A binder for this site on the copper amine oxidase-like N-terminal domain-containing protein from Paenibacillus had to reconcile different kinds of chemistry. The target presented a largely nonpolar helix alongside strands and loops in which aromatic and aliphatic side chains lay among charged ones, and covering such a surface means displacing water from groups that may then need new partners. All structures and binding changes described here were computational predictions, not experimental observations.

The target sequence was: MRVSFKSFIAGFACCALLSATTAYAAVGSTRIEVFFKDIKYMIDGEQKQPAPDKQGFVYKGTTYVPIRFVGESLGKEVLWDPDQETVWVSDDPGELTLDDLGITDAVTGAEIQLGMTREDVEKQLGEPIDEFVGRYNYDGLQVYYRDGKAVGFIINASDNETDRFKTTRGIGLGTPYRDVLSQYGSPRGQESTYGDFYDSSIIYLFKDEEGILEKLTSRLEPWDTSKVYYLSMNVFNNGNRTIGFLLIGDKQFAMNSN

The starting design, a helical minibinder of 88 residues, was: NFLREFFRRFAEEFEGFLDYLDRKFNRFLRRIERRRRNGEITEEEERRAFERFFRQVARKMNNFFYEEMSRLRALLLKHGLTLADLFR

Here is the predicted structure of the unmutated complex.
């Protein structure tokens, strides 16, 4: 006897509980009295100085200095995310390239990249296990095509294997959140996701300049006309804070838009 | 507006996803029926197979919704919005 599974599934309401409120406190100006001094900075035994227009000062016995100066003097990447009002201080990932948006099959050593034809992807990974709604499945990896070229990758929970597919920088499901920051540096933004599976999301926006990736900290106009790619990850709400979902793709794929 | 278009595409994708799950379920049922006819599966093994199948369905459902939510966040970010702005 055949049962309509679609009717049964219609009774499931699987809710991603999303409650993120971006609140801008009303900000008034406050005047403070500060003491400008010729402050000397010894960073790991080397004297360094911020730009002349970014000097530190003393206020109520506390020395205030530009966080960018301190972070960069220690070899860190410092980025400001105005949408989340967050300063990120992270390891400097060095130069990022389009190759860093590729996928490695950790079992076979095969690699795929955005822009590959379906034929070339299948030469590397074999035939997909199945396909639905343009998603070509490899049990933990989905590949999406537009005009015969790979435009997006999803690494998600598999039925059989949890670690097989990773980015070419070695990031995959189960990777600790801190290792992601070590590999890619400061993200554009982080949203809290409430629910059983996820604690937060990490988003990187990359502008492609002839194969070199520059991180974007703003949604302003250059990204509308530039080659822009997304790297988005969700972090599990668990004690180890590990990656539970990863998306790579161009902006049209990442936004599910025309 | 752009949200109407996003949810129109989402609805199309969700229908295709449900059709996909329906095909997987029917293949699963045929496999179970064949194994029962051949004496290859006990009643307890059959029950456990159904439990595993529905756990996989639940996982696939959660994955689908989190993927689409991730894409919605990306679209909202382009327009200077957050998910919270949708509930105001």
């Amino acid at each position: 006897m055949r049962v309509s599974f679609k009717s049964f599934i219609a009774g499931f309401a699987c809710c991603a509980l999303l409650s993120a409120t971006t609140a801008y406190a009303a900000v008034g100006s406050t005047r403070i009295e500060v003491f400008f001094k010729d402050i000397k900075y010894m960073i790991d035994g080397e004297q360094k100085q911020p730009a002349p227009d970014k000097q530190g000062f003393v206020y109520k016995g506390t020395t205030y200095v530009p966080i960018r100066f301190v972070g960069e003097s220690l070899g860190k990447e410092v980025l400001w995310d105005p949408d989340q009002e967050t300063v990120w201080v992270s390891d400097d990932p060095g130069e990022l390239t389009l190759d860093d948006l590729g996928i490695t099959d950790a079992v076979t050593g095969a690699e795929i990249q955005l822009g590959m034809t379906r034929e070339d992807v299948e030469k590397q990974l074999g035939e997909p296990i199945d396909e639905f709604v343009g998603r070509y499945n490899y049990d933990g990896l989905q590949v999406y095509y537009r005009d015969g070229k790979a435009v997006g990758f999803i690494i998600n929970a598999s039925d059989n294997e949890t670690d097989r597919f990773k980015t070419t920088r070695g990031i995959g499901l189960g990777t600790p959140y801190r290792d992601v920051l070590s590999q890619y540096g400061s993200p554009r933004g982080q949203e809290s996701t409430y629910g059983d599976f996820y604690d937060s999301s990490i988003i990187y926006l990359f502008k492609d300049e002839e194969g070199i990736l520059e991180k974007l900290t703003s949604r302003l106009e250059p990204w509308d006309t530039s080659k822009v790619y997304y790297l988005s990850m969700n972090v599990f709400n668990n004690g180890n804070r590990t990656i539970g979902f990863l998306l790579i793709g161009d902006k049209q794929f990442a936004m599910n838009s025309n | 507006n752009f949200l109407r278009e996003f949810f129109r595409r989402f609805a199309e994708e969700f229908e295709g996803f449900l059709d996909y799950l329906d095909r997987k379920f029917n293949r699963f049922l045929r496999r179970i029926e064949r194994r029962r006819r051949n004496g290859e599966i006990t009643e307890e093994e059959e029950r456990r197979a159904f439990e595993r199948f529905f756990r996989q369905v639940a996982r696939k459902m959660n994955n689908f919704f989190y993927e689409e939510m991730s894409r919605l966040r990306a679209l909202l970010l382009k327009h200077g919005l957050t998910l919270a702005d949708l509930f105001r």

Each trial altered the incumbent, the best design so far. The first combined Phe25→Tyr, Ser70→Pro and Leu77→Ala, and its predicted binding was far worse than the incumbent's. Phe25, in binder helix 1, had rested on target Phe5. In helix 2, Ser70 had hydrogen-bonded to target Ser232, and Leu77 had lain against target Arg188 and Leu205. The variant could not be placed reliably. Proline may have disrupted the helix, although its effect was not isolated.

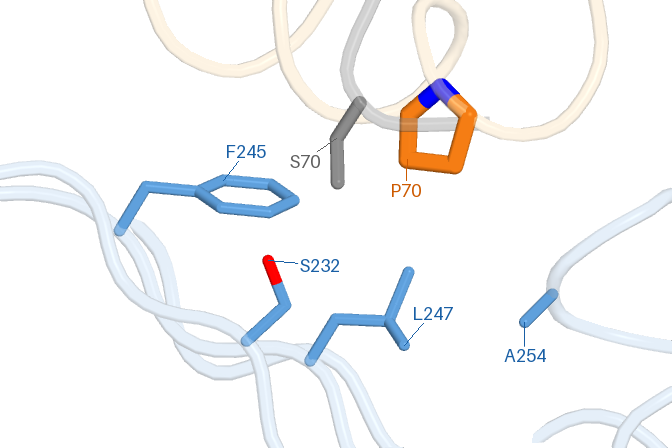
Ser70→Pro near target Ser232 and Phe245, with the old side chain gray, the new one orange and target residues blue, as in all close-ups. Throughout, dashed lines are the polar contacts of just the one model drawn; the text follows the consensus of the predictions, so the two can differ.

The second trial, Phe6→Met with Lys24→Ala and Ala84→Lys, gave what the predictions marked as probably a worse binder. In helix 1, position 6 lost its contact with target Asn256, and position 24 its salt bridge to target Asp130. In helix 3, Ala84 had grazed target Thr22, whereas lysine found no lasting partner. The binder shifted and its Arg23 took up the bridge to Asp130, apparently without making good the losses.

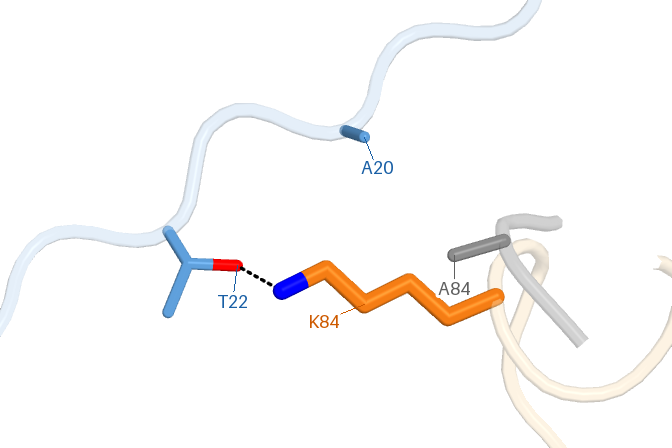
Ala84→Lys near target Ala20 and Thr22, with the old binder superimposed on the new pose.

Against the target, the Arg71→Tyr variant of the third trial was predicted to perform far worse than the incumbent. Arg71, in helix 2, had hydrogen-bonded to the backbone of target Phe253 and lain along the stretch from there to Asn256. Tyrosine removed a positive charge close to target Arg135, yet no dependable complex emerged, suggesting that arginine's reach and hydrogen bonding outweighed any repulsion.

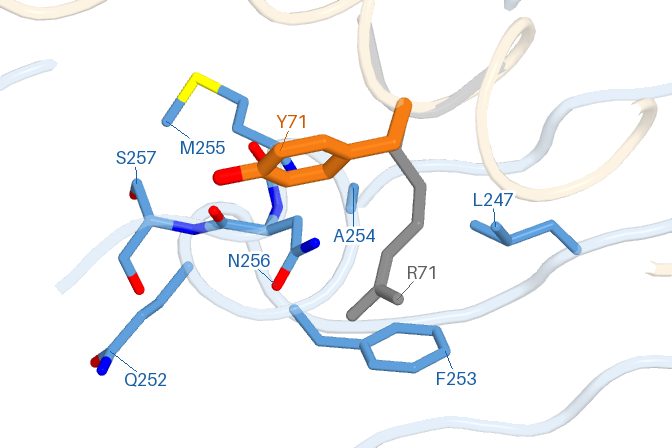
Arg71→Tyr near target Phe253, Ala254, Met255 and Asn256, with the variant superimposed on the earlier pose.

In the fourth trial, the binder with Glu67→Asp roughly matched the incumbent in predicted binding and was not retained. Glu67, in helix 2, had formed a salt bridge with target Arg135 and touched target Ile154 and Phe245. The shorter aspartate kept the Phe245 contact and hydrogen-bonded to target Asn156. As the pose shifted, binder Tyr66 and Ser70 gained hydrogen bonds to target Asn234 while helix 1 lost contacts, changes that may have cancelled.

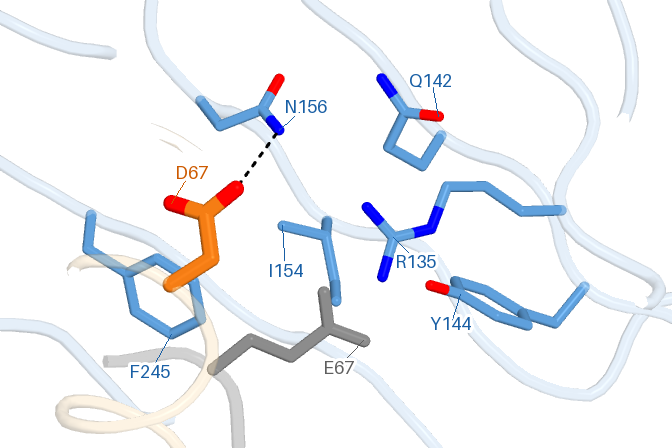
Glu67→Asp near target Arg135, Ile154, Asn156 and Phe245.

Relative to the incumbent, Leu21→Lys in the fifth trial was predicted to disfavor complex formation strongly. Leu21, in helix 1, belonged to a nonpolar cluster around target Phe5. The variant had no well-defined binding mode, plausibly because of the cost of burying a charge there.

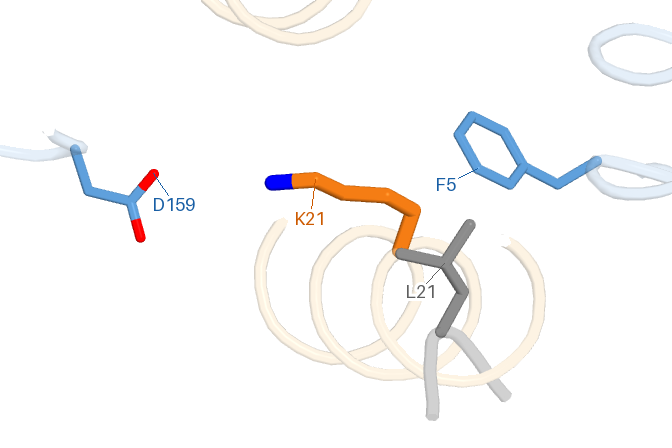
Leu21→Lys near target Phe5 and Asp159.

For the sixth trial's variant, carrying Asp19→Glu, Met69→Val and Arg71→Ala, the interface was computed to bind far worse. Asp19, in helix 1, had paired with target Lys6, while Met69, in helix 2, had no persistent target contact. No reliable pose was found. Losing the hold of binder Arg71 on target Phe253 would agree with the third trial, but the other substitutions could also have contributed.

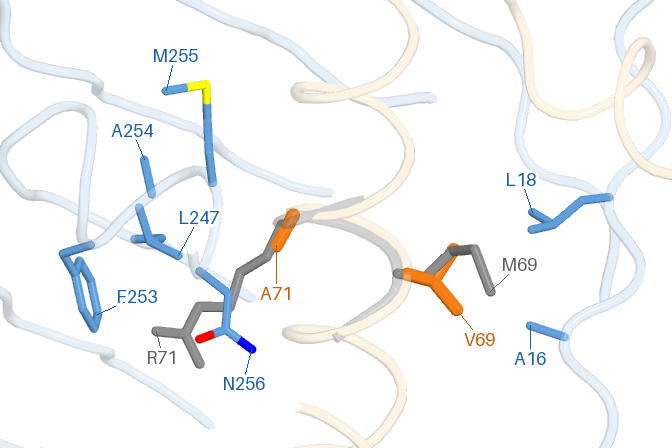
Arg71→Ala and Met69→Val near target Ala16, Leu18, Phe253 and Asn256, with the variant superimposed on the earlier pose.

The seventh trial set Glu67→Tyr against the incumbent, and the prediction was far worse. The substitution removed the helix 2 carboxylate that had paired with target Arg135, and the binder's placement became uncertain. Since aspartate had been tolerated without that bridge, the likelier cause was the ring's bulk or the loss of negative charge altogether.

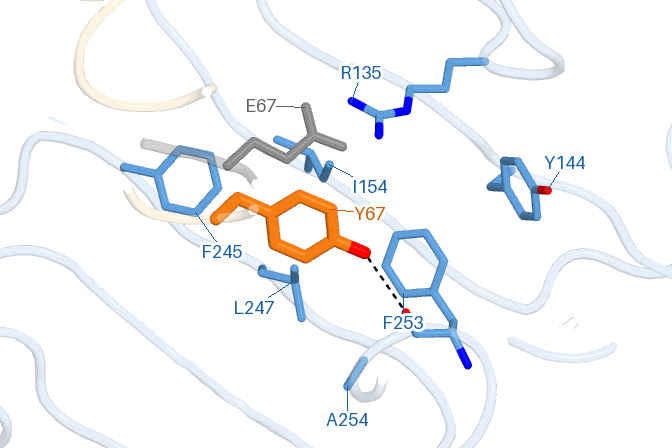
Glu67→Tyr near target Arg135, Tyr144, Ile154 and Phe245.

Phe53→Glu, in the eighth trial, yielded what was expected to be a much worse binder. Phe53 had met target Phe5 from helix 2, and the variant gave no trustworthy complex. As with lysine at binder position 21, a charge seemed ill suited to the surroundings of that aromatic ring.

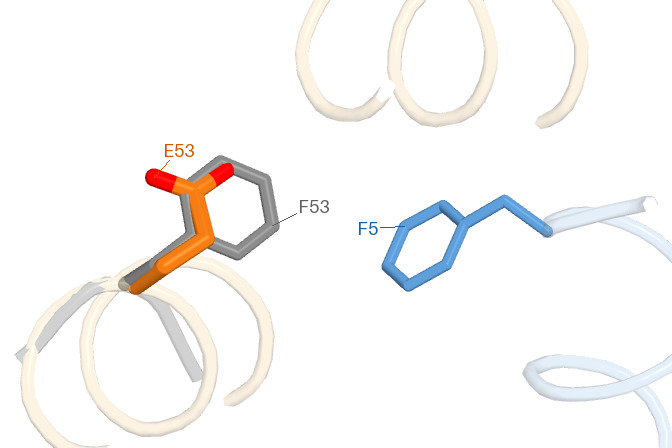
Phe53→Glu near target Phe5, with the variant superimposed on the earlier pose.

Against the target, the Glu13→Asp variant of the ninth trial was predicted to perform far better than the incumbent, which it replaced. The shorter helix 1 side chain kept its contact with target Val133 and its hydrogen bond to target Asn256, but in this model lacked the salt bridge to target Arg135. Elsewhere, binder Arg59 gained a hydrogen bond to the backbone of target Ser158 and binder Phe64 reached target Phe132, while binder Ala74 left target Met255. The smaller acid may have allowed better seating, though these contacts hardly explained so large a gain.

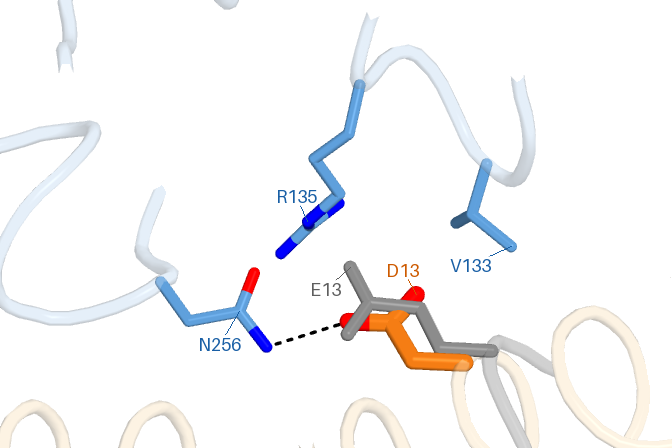
Glu13→Asp near target Val133, Arg135 and Asn256.

In the tenth trial, the binder with Phe7→Ile, Lys24→Glu and Tyr66→His was predicted to underperform the new incumbent by a wide margin. In helix 1, Phe7 had only brushed target Leu17, and Lys24 had paired with target Asp130. Tyr66, in helix 2, had hydrogen-bonded to target Asp199 and leaned on target Asn234 and Phe245. Charge reversal beside Asp130 was a plausible liability, but with no reliable pose and several substitutions, the cause remained open.

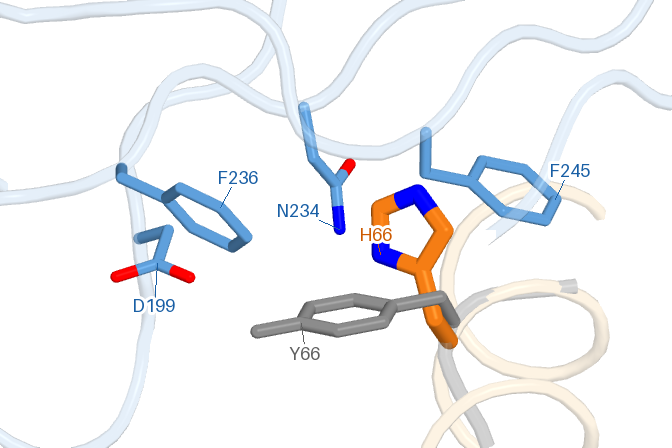
Tyr66→His near target Asp199, Asn234 and Phe245, with the variant superimposed on the earlier pose.

Relative to the incumbent, Leu77→Val in the eleventh trial appeared in the model to disfavor complex formation greatly. From helix 2, valine still met target Arg188 and Leu205 but no longer reached target Ile203. The pose shifted, and binder Phe64 parted from target Phe132. A shorter, β-branched side chain may have supported this end of the helix poorly.

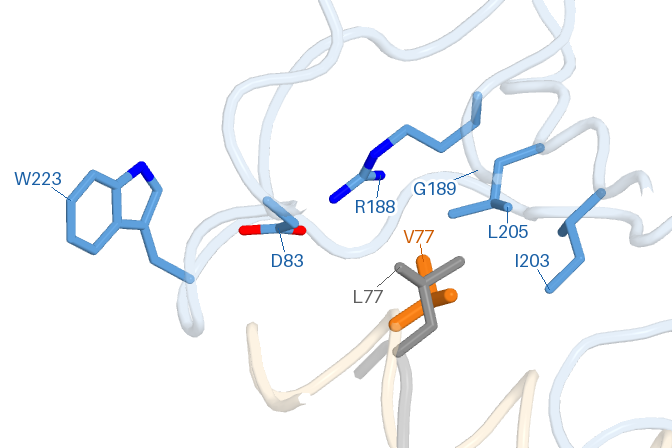
Leu77→Val near target Arg188, Ile203 and Leu205.

For the Ala74→Val variant of the twelfth trial, the interface was predicted to bind about as well as before, and the incumbent stood. This helix 2 position kept its contacts with target Tyr230 and Ala254 and added target Met255. There was apparently room for a slightly larger nonpolar group, but no net benefit.

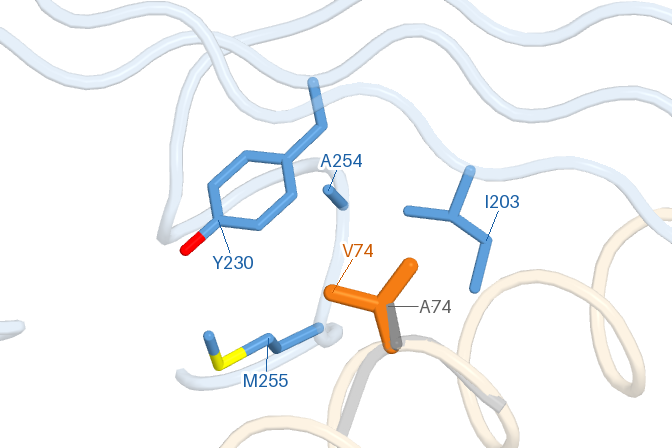
Ala74→Val near target Tyr230, Ala254 and Met255.

The thirteenth trial compared Leu3→Ala with the incumbent, and the computed result was far worse. Leu3, early in helix 1, had no consistent target contact, so the interface did not explain why the variant lacked a credible pose. The leucine may have supported the binder's own fold.

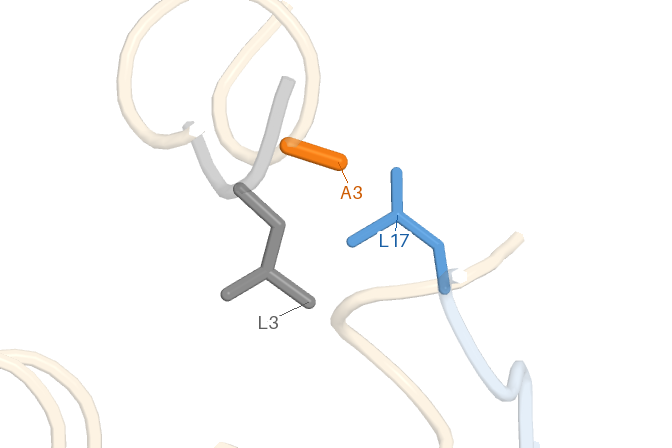
Leu3→Ala near target Leu17, with the variant superimposed on the earlier pose.

The fourteenth trial, Met61→Phe with Tyr66→Ser and Ser70→Thr, gave what the predictions marked as probably a better binder, and these helix 2 substitutions were all carried forward. Met61 had lacked a stable partner in the incumbent, whereas phenylalanine lay against Ile9, Phe12 and Ala13 of the target's nonpolar helix. Ser66 hydrogen-bonded to target Tyr198 in place of Asp199, and Thr70 gave up the bond to target Ser232 while reaching target Leu247; both stayed against target Phe245. Binder Phe14 also settled on target Ala10 and Ala13. Broader nonpolar burial was a reasonable explanation, but no substitution could be credited alone.

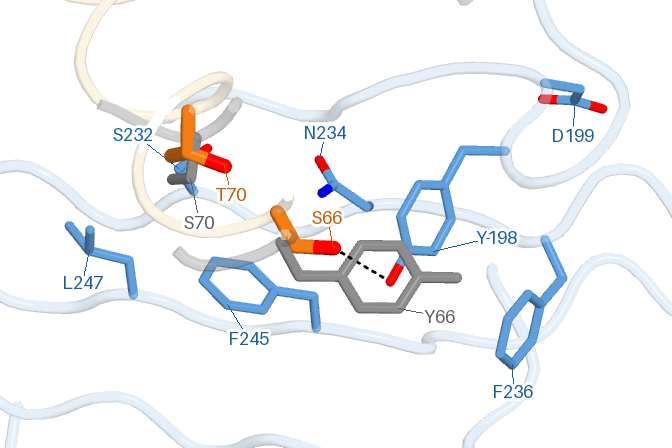
Tyr66→Ser and Ser70→Thr near target Tyr198, Asp199, Ser232, Phe245 and Leu247.

Against the target, the Tyr20→Lys variant of the fifteenth trial was predicted to perform far worse than the incumbent. Tyr20, in helix 1, had hydrogen-bonded to target Asp130 and rested against target Phe132. Although lysine could in principle pair with the aspartate, no convincing complex resulted, implying that the ring or its precisely placed hydroxyl mattered.

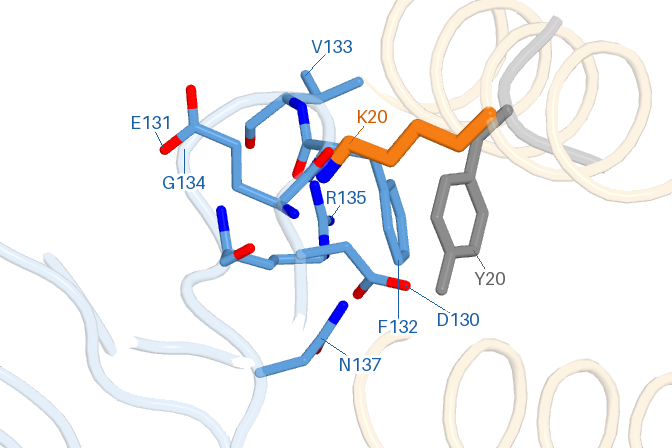
Tyr20→Lys near target Asp130 and Phe132, with the variant superimposed on the earlier pose.

In the sixteenth trial, the binder with Leu77→Met approximately matched the incumbent in modelled binding and was not adopted. Methionine kept the helix 2 contacts with target Arg188 and Leu205 and extended to target Ile203 and Trp223, while binder Phe14 and Phe65 lost contact with target Ala10 and Ala13, respectively. Together with the valine result, this suggested that the position needed at least the reach of leucine.

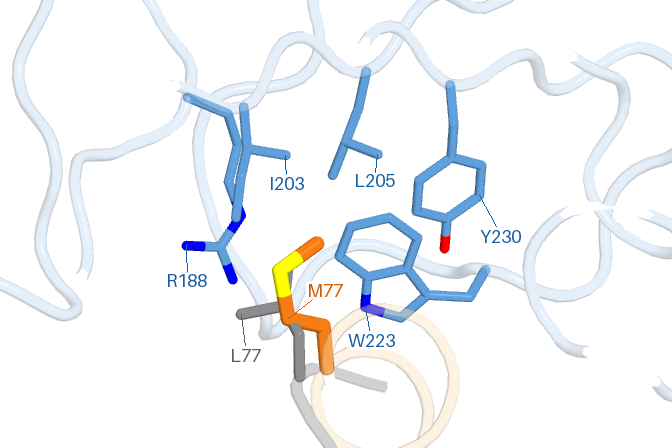
Leu77→Met near target Arg188, Ile203, Leu205 and Trp223.

The best design overall was thus that of the fourteenth trial, which carried Glu13→Asp, Met61→Phe, Tyr66→Ser and Ser70→Thr. It was predicted to bind far better than the starting design, through a confidently modelled interface in which binder Asp13 did form a salt bridge with target Arg135.

Its sequence was: NFLREFFRRFAEDFEGFLDYLDRKFNRFLRRIERRRRNGEITEEEERRAFERFFRQVARKFNNFFSEEMTRLRALLLKHGLTLADLFR

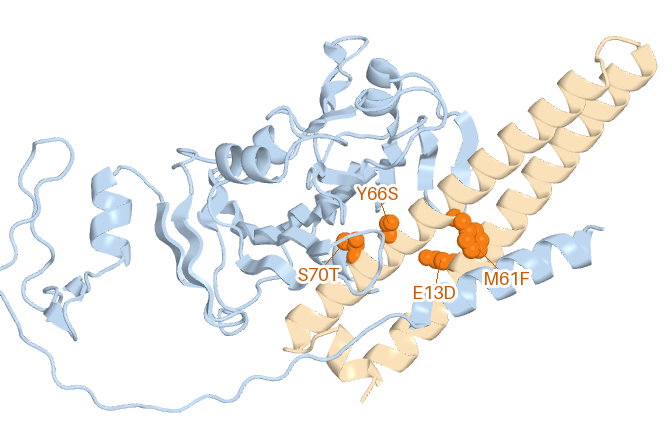
The whole final complex, with the target pale blue, the binder pale orange and side chains that differ from the start as orange spheres.

Taken together, the predictions favored nonpolar cover for the target helix running through Phe5, Ile9 and Ala13, supplied by binder Phe14, Leu18, Phe25, Phe54, Val57, Phe61 and Phe65. Around it, the favored design offered complementary charges: acids at positions 15 and 19 for target Lys6, acids at 13, 67 and 68 for target Arg135, lysine at 24 for target Asp130, and bases at 59 and 60 for target Asp159. Aspartate was preferred at binder position 13, while either acid served at 67. The predictions also favored tyrosine at 20 against target Asp130 and Phe132, arginine at 71 against the backbone of target Phe253, alanine or valine at 74, leucine or methionine at 77 and, in company with Phe61, small hydroxyl-bearing residues at 66 and 70 over target Phe245. They argued against charges at binder positions 21 and 53, lysine at 20, tyrosine at 67 or 71, and shortening either Leu77 or Leu3, even though the latter had no lasting contact with the target.